Client: The target is an EthD domain-containing protein from Chaetothyriales, possibly just one domain of it, and the binder is a 63-residue minibinder. Where do they meet?

Target sequence: MTFHVQVLYPNDEGAKFDLDYYVKTHMPLVVEKWSKYGLKGYNVTEYKPGPDGAKPKYSTSGTLIWDKPEDVQTAMGSGDDAAAIFGDIPNFSNVQPIILSGPIVDSK

Starting binder: NKNKRKRAYKIVKEALEEFGDDKKAVKKEVKKQMKEYLATLDDEKDKRVAKTYFQFAIKIFLQ

Structure prediction before any mutation:
């Protein structure tokens, strides 16, 4: 029933990611524009180096939490609202994100 | 600029309407139209935004 969309930002050479802007500006914009289409919440994860000190493959991920996948389709088709969200991405990232999606099959 | 991002959404919806349940045909048409649309853009930031929208739309509408 609950559906997640995860957006992962690669951390390859030359990648830039403004976590402060993402948390303070971008994600509030996402909530502002998409809550009316069924967005229930989000998580932002900042990835840290592993035990060997190597930088992580992804610097950050945002997880969007939805009731059902049909709501994501509605949000994607929201015209100016979707355009505002996607058009904001260059303000915090210079890389193409990886997008994963699926139902949540277990949680506690 | 907003009209350019609506263009990407329209490409996906029109392919779905034309090819229906044939997800391989829809995906092939979307990728073709995406390539043509991206070729009309000069700014690398605009290209990344459009590519991100297309990848998201393919995942959500064609899965």
């Amino acid at each position: 029933m609950t559906f997640h969309v995860q957006v992962l930002y690669p951390n390859d050479e030359g990648a830039k990611f403004d976590l402060d802007y993402y948390v303070k500006t971008h994600m509030p914009l996402v909530v502002e524009k998409w809550s009316k289409y069924g967005l229930k919440g989000y998580n932002v994860t900042e990835y840290k180096p592993g035990p060997d000190g190597a930088k992580p493959k992804y610097s950050t991920s945002g997880t969007l939490i939805w009731d059902k996948p049909e709501d994501v389709q509605t949000a994607m088709g929201s015209g100016d609202d979707a355009a505002a969200i996607f058009g904001d991405i260059p303000n915090f990232s210079n890389v193409q994100p990886i997008i994963l999606s699926g139902p949540i099959v277990d949680s506690k | 600029n907003k009209n350019k991002r609506k263009r990407a959404y329209k490409i996906v919806k029109e392919a779905l309407e034309e090819f229906g349940d044939d997800k391989k045909a829809v995906k092939k048409e979307v990728k073709k139209q995406m390539k043509e649309y991206l070729a009309t853009l000069d700014d690398e930031k605009d290209k990344r935004v459009a590519k991100t929208y297309f990848q998201f739309a393919i995942k959500i509408f064609l899965q």

Consultant: The target's site has a helical stretch including Met76 and Phe86, a loop carrying Asn94 to Pro97, and strands bearing Val5 and Ile99. The binder lies against it with helices 1 and 3. Every structure and outcome here is computed, with no binding measured. Each variant is compared with the parent sequence, the best design so far.

Client: Does p.Lys51Val + p.Tyr53Pro in the binder help or hurt?

Consultant: It is predicted to hurt badly, leaving no reliable pose. In the parent, Lys51 touches target Gln96, while Tyr53 rests on target Met76 and Phe86 and hydrogen-bonds to the Met76 backbone. Proline removes that aromatic ring and probably disrupts helix 3, though the two effects cannot be separated.

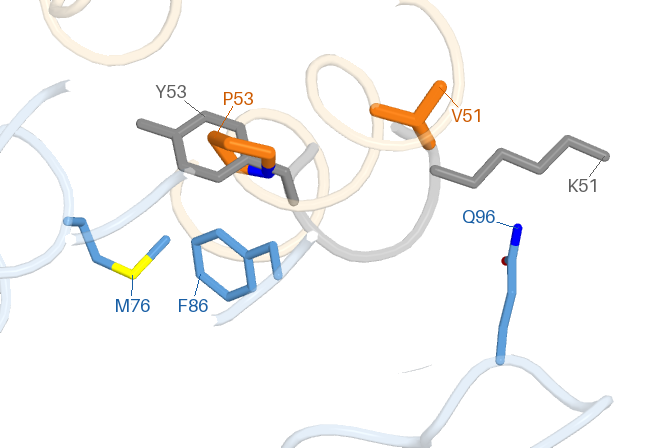
The p.Lys51Val + p.Tyr53Pro substitutions near target Met76, Phe86 and Gln96, with old side chains gray, new ones orange and target residues blue. Each close-up shows one of several predicted models, with close polar atoms joined by dashes; the discussion ignores those that don't recur across predictions.

Client: Does p.Arg5Lys + p.Tyr53Phe improve affinity?

Consultant: No, predicted affinity is steady, so the parent stays. Lys5, in helix 1, covers target Ala83 and Gly87 as arginine does. Phe53 gives up the hydrogen bond but still meets target Met76 and Phe86, suggesting that the ring matters more than the hydroxyl.

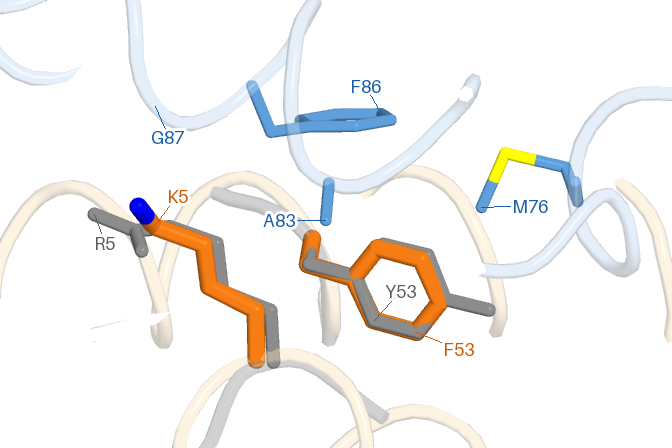
The p.Arg5Lys + p.Tyr53Phe substitutions beside target Met76, Ala83, Phe86 and Gly87.

Client: Does the p.Tyr9Ala + p.Lys51Pro variant lose affinity?

Consultant: Yes, the predicted loss is large, with no dependable placement. Alanine removes the helix 1 ring that covers target Met76 and Gly77, and proline may kink helix 3 opposite target Gln96. Either could be responsible.

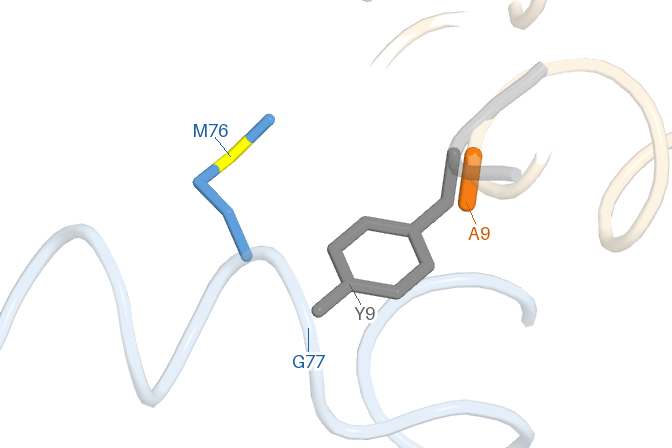
The p.Tyr9Ala substitution near target Met76 and Gly77, with the variant laid onto the parent's pose.

Client: Does p.Lys51Glu + p.Thr52Val tend to improve or spoil binding?

Consultant: It tends to spoil it in the model. Val52 keeps threonine's contacts with target Phe86 and Pro97 and adds Ile89. However, Glu51 only grazes target Gln96, and binder Gln55 loses its hydrogen bond to that residue. Weaker contact there may outweigh the added packing.

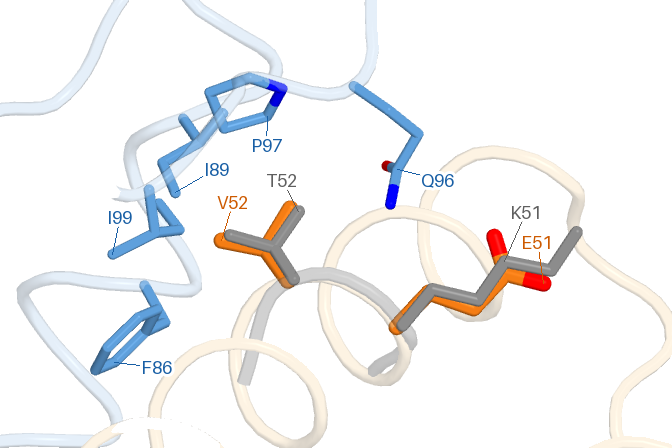
The p.Lys51Glu + p.Thr52Val substitutions with target Phe86, Ile89, Gln96 and Pro97.

Client: If p.Lys45Trp + p.Phe61Gln were made, would the binder lose its grip?

Consultant: Yes, its modelled grip loosens greatly, and no convincing pose emerges. These positions lie toward opposite ends of helix 3, Lys45 against target Pro90 and Phe61 against target Gln73 and Met76. Tryptophan may be too bulky, or glutamine too polar to replace the ring.

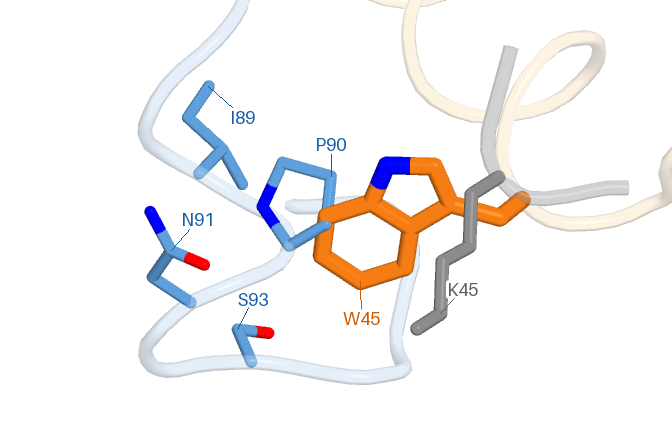
The p.Lys45Trp substitution near target Ile89, Pro90 and Ser93, with the variant laid onto the parent's pose.

Client: Does p.Ile58Leu + p.Lys59Thr help or hurt?

Consultant: It is predicted to help, and becomes the parent sequence. Position 58 has no lasting target contact either way. Lys59 only brushes target Ile99 and Ser101, whereas the short, branched Thr59 settles on Ile99. Binder Gln63 also reaches target Phe3 and hydrogen-bonds to Ser101, although binder Gln55 and Ile60 lose hydrogen bonds. A closer fit against the strands is a plausible cause, but Leu58 may contribute.

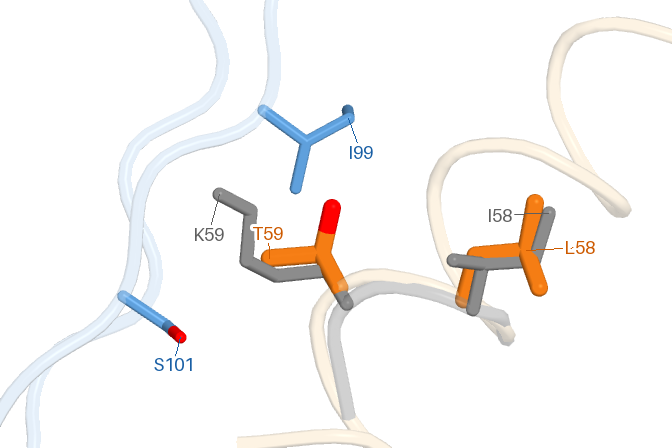
The p.Ile58Leu + p.Lys59Thr substitutions with target Ile99 and Ser101.

Client: Does p.Asp43Glu + p.Arg48Leu improve affinity?

Consultant: Yes, predicted affinity improves, and both substitutions join the parent. Loop position 43 makes no consistent target contact. Arg48 meets only target Asn94, but Leu48 nestles among Ile89, Pro90, Asn94, Val95 and Gln96, a partly nonpolar patch that seems to suit leucine. Binder Thr52 gains target Ile89, and Gln55 recovers its bond to target Gln96 as Lys51 eases away. The contacts point to Leu48, without isolating it.

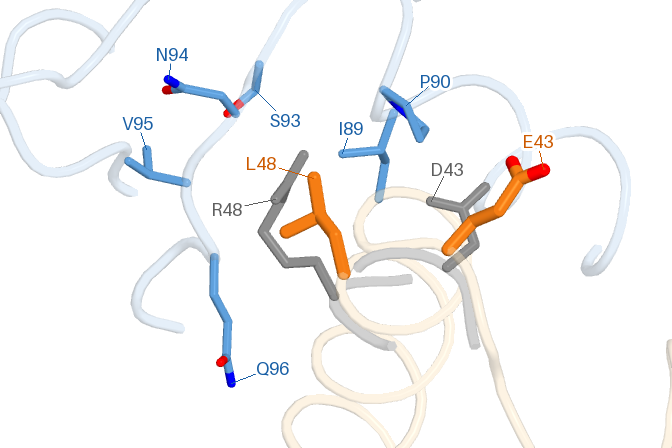
The p.Asp43Glu + p.Arg48Leu substitutions with target Ile89, Pro90, Asn94, Val95 and Gln96.

Client: Does the p.Lys2Thr + p.Lys51Arg variant lose affinity?

Consultant: No, predicted affinity is preserved, and the parent is unchanged. Lys2 has no steady partner, and Thr2 just skims target Asp80 and Ala83. Arg51 hydrogen-bonds to target Gln96, which lysine hardly reaches. A bond exposed to water may bring little net gain.

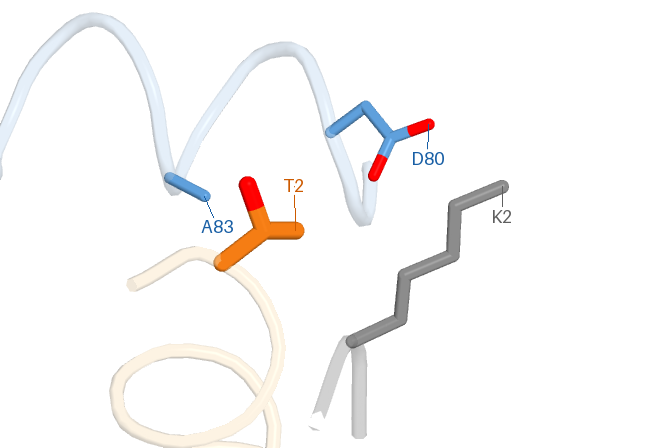
The p.Lys2Thr substitution near target Asp80 and Ala83, with the parent laid onto the variant's pose.

Client: Does p.Thr52Ile tend to improve or spoil binding?

Consultant: The prediction is that it spoils it. Ile52 retains target Phe86, Ile89 and Pro97 and adds Gln96, but binder Leu48 loses target Ile89 and Pro90. Isoleucine may crowd its neighbor. Since the variant with similarly nonpolar but smaller valine also falls behind, threonine's hydroxyl could matter too.

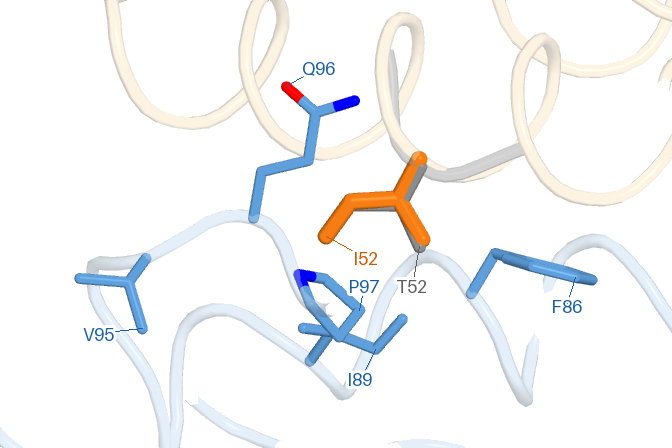
The p.Thr52Ile substitution among target Phe86, Ile89, Gln96 and Pro97.

Client: Would p.Lys51Arg + p.Phe56Ile lose grip on the target?

Consultant: Yes, its predicted grip loosens sharply, with no trustworthy pose. Arg51, facing target Gln96, is tolerated alongside Thr2, so suspicion falls on position 56. Phe56 spans target Val5, Met76, Phe86 and Ile99, and isoleucine probably cannot fill that hydrophobic space.

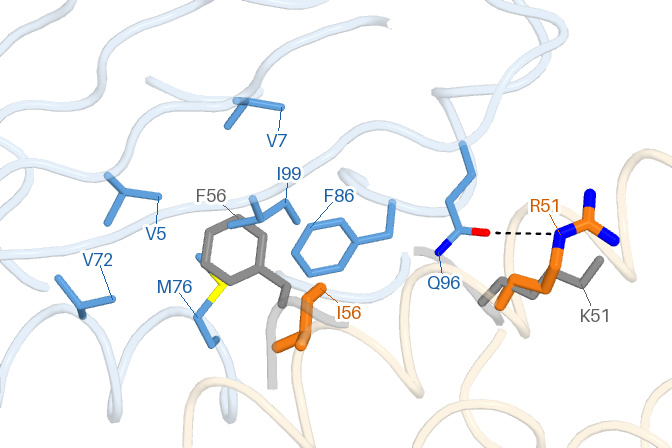
The p.Lys51Arg + p.Phe56Ile substitutions with target Val5, Met76, Phe86, Gln96 and Ile99.

Client: Does p.Ala57His + p.Phe61Met help or hurt?

Consultant: It hurts in the prediction. His57 leans on target Met76, which alanine scarcely reaches. But Met61 loses phenylalanine's contact with target Met76 and only brushes Gln73. A flexible chain may be a poor replacement for the flat ring, though histidine could carry its own cost.

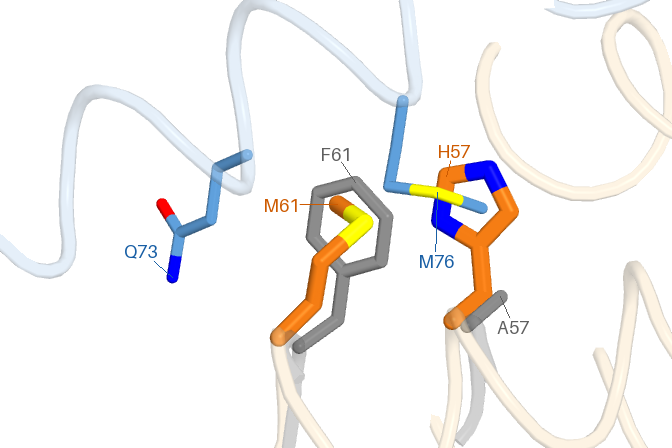
The p.Ala57His + p.Phe61Met substitutions beside target Gln73 and Met76.

Client: Does p.Tyr53Trp + p.Phe61Glu improve affinity?

Consultant: No, predicted affinity drops steeply. Trp53 keeps target Met76 and Phe86 and adds Ala82, but loses tyrosine's hydrogen bond, and helix 1 contacts rearrange. Glu61 leaves target Met76 and hardly meets Gln73. All three variants replacing Phe61 fall behind, which suggests its ring matters, although each carries another substitution.

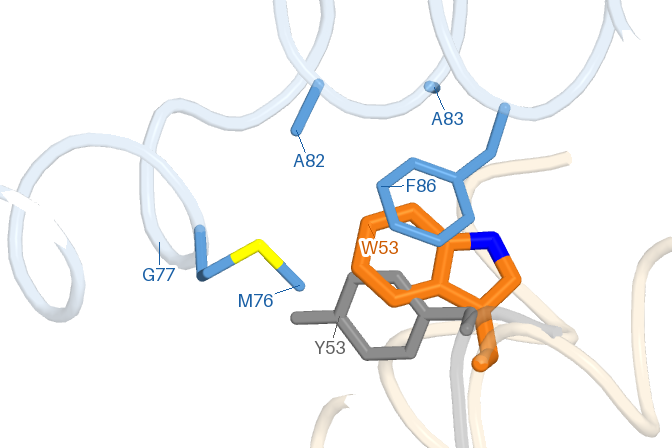
The p.Tyr53Trp substitution with target Met76, Ala82 and Phe86.

Client: Does the p.Val49Asp + p.Lys51His variant lose affinity?

Consultant: Yes, a heavy loss is predicted, and the binder has no clear pose. Val49 sits against target Phe86, Gly87 and Pro90, where aspartate's charge would probably be stripped of water without finding a partner. Lys51 only grazes target Gln96, making that substitution the less likely cause.

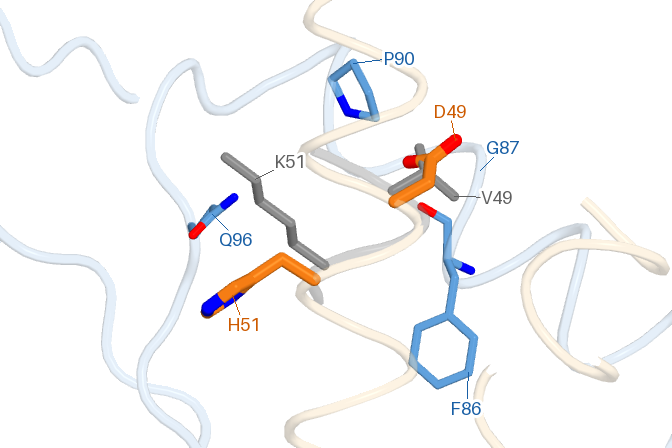
The p.Val49Asp + p.Lys51His substitutions near target Phe86, Gly87, Pro90 and Gln96.

Client: Does p.Thr59Ser tend to improve or spoil binding?

Consultant: It tends to spoil predicted binding. Thr59 rests on target Ile99, while Ser59 merely skims Ile99 and Ser101. Serine keeps the hydroxyl but lacks the methyl group, so that small nonpolar contact appears to count.

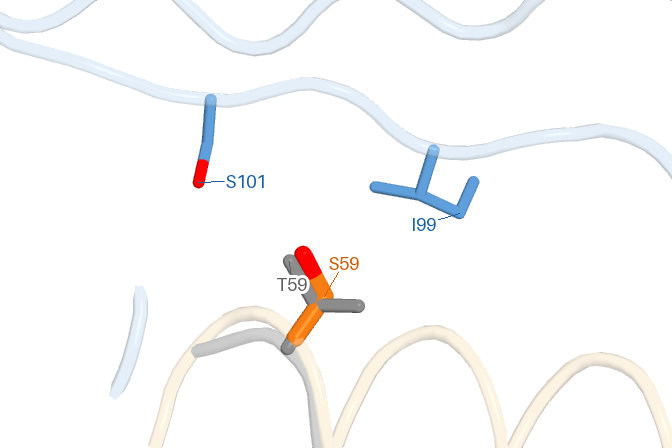
The p.Thr59Ser substitution beside target Ile99 and Ser101.

Client: If p.Tyr53Pro + p.Thr59Asp were made, would it lose grip?

Consultant: Yes, its computed grip is far looser, without a reliable pose. Proline again removes the ring from target Met76 and Phe86 and threatens helix 3. Aspartate puts a charge where threonine meets the nonpolar target Ile99. Both could contribute.

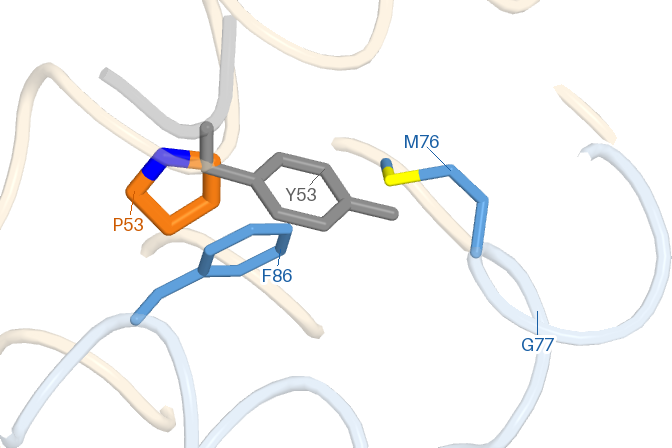
The p.Tyr53Pro substitution near target Met76, Gly77 and Phe86.

Client: Does p.Arg5Ile help or hurt?

Consultant: It helps in the model, and is carried forward. In this parent, Arg5 touches only target Ala83, whereas Ile5 covers Ala82, Ala83 and Phe86. Binder Tyr9 also regains target Met76, though Gln55 loses a hydrogen bond to the target's Pro97 backbone. This nonpolar surface seems to prefer a branched hydrocarbon to a long, charged side chain, consistent with the Lys5 variant offering no gain.

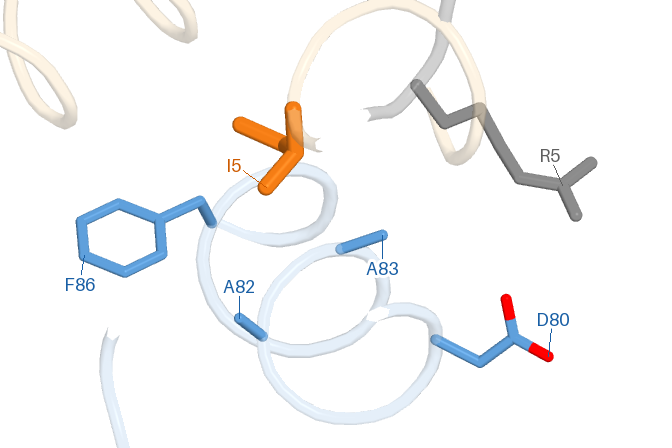
The p.Arg5Ile substitution with target Asp80, Ala82, Ala83 and Phe86.

Client: Which design is best overall?

Consultant: The one carrying p.Arg5Ile + p.Asp43Glu + p.Arg48Leu + p.Ile58Leu + p.Lys59Thr. It is predicted to bind far better than the starting design, with a confidently modelled interface.

Its sequence: NKNKIKRAYKIVKEALEEFGDDKKAVKKEVKKQMKEYLATLDEEKDKLVAKTYFQFALTIFLQ

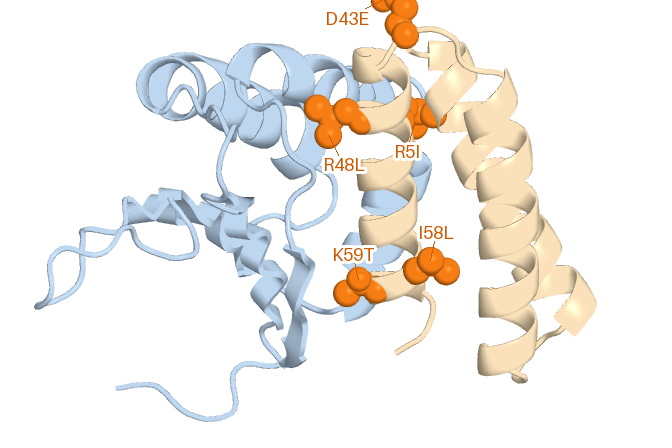
The whole final complex, with the target pale blue, the binder pale orange and side chains that differ from the start as orange spheres.

Client: What does this target want from a binder?

Consultant: The predictions favor nonpolar coverage around target Met76 and Phe86. Binder Phe56, Tyr53 and Phe61 supply aromatic rings from helix 3, with phenylalanine apparently acceptable at 53, and Tyr9 adds one from helix 1. Aliphatic side chains extend that coverage: Ile5 on target Ala82, Ala83 and Phe86, Leu48 between target Ile89 and Gln96, and Val49 by target Pro90. Threonine suits 52, against target Phe86 and Pro97, and 59, against target Ile99. At the rim, binder Lys2 and Lys6 form salt bridges with target Asp80, although Lys2 seems replaceable.

The predictions argue against proline within helix 3, acidic residues at 49, 59 or 61, and removing the aromatic rings, though that evidence comes from paired substitutions. Single substitutions show more directly that isoleucine at 52 and serine at 59 are disfavored. A side chain seems to do best when it fits its own patch without disturbing its neighbors' contacts.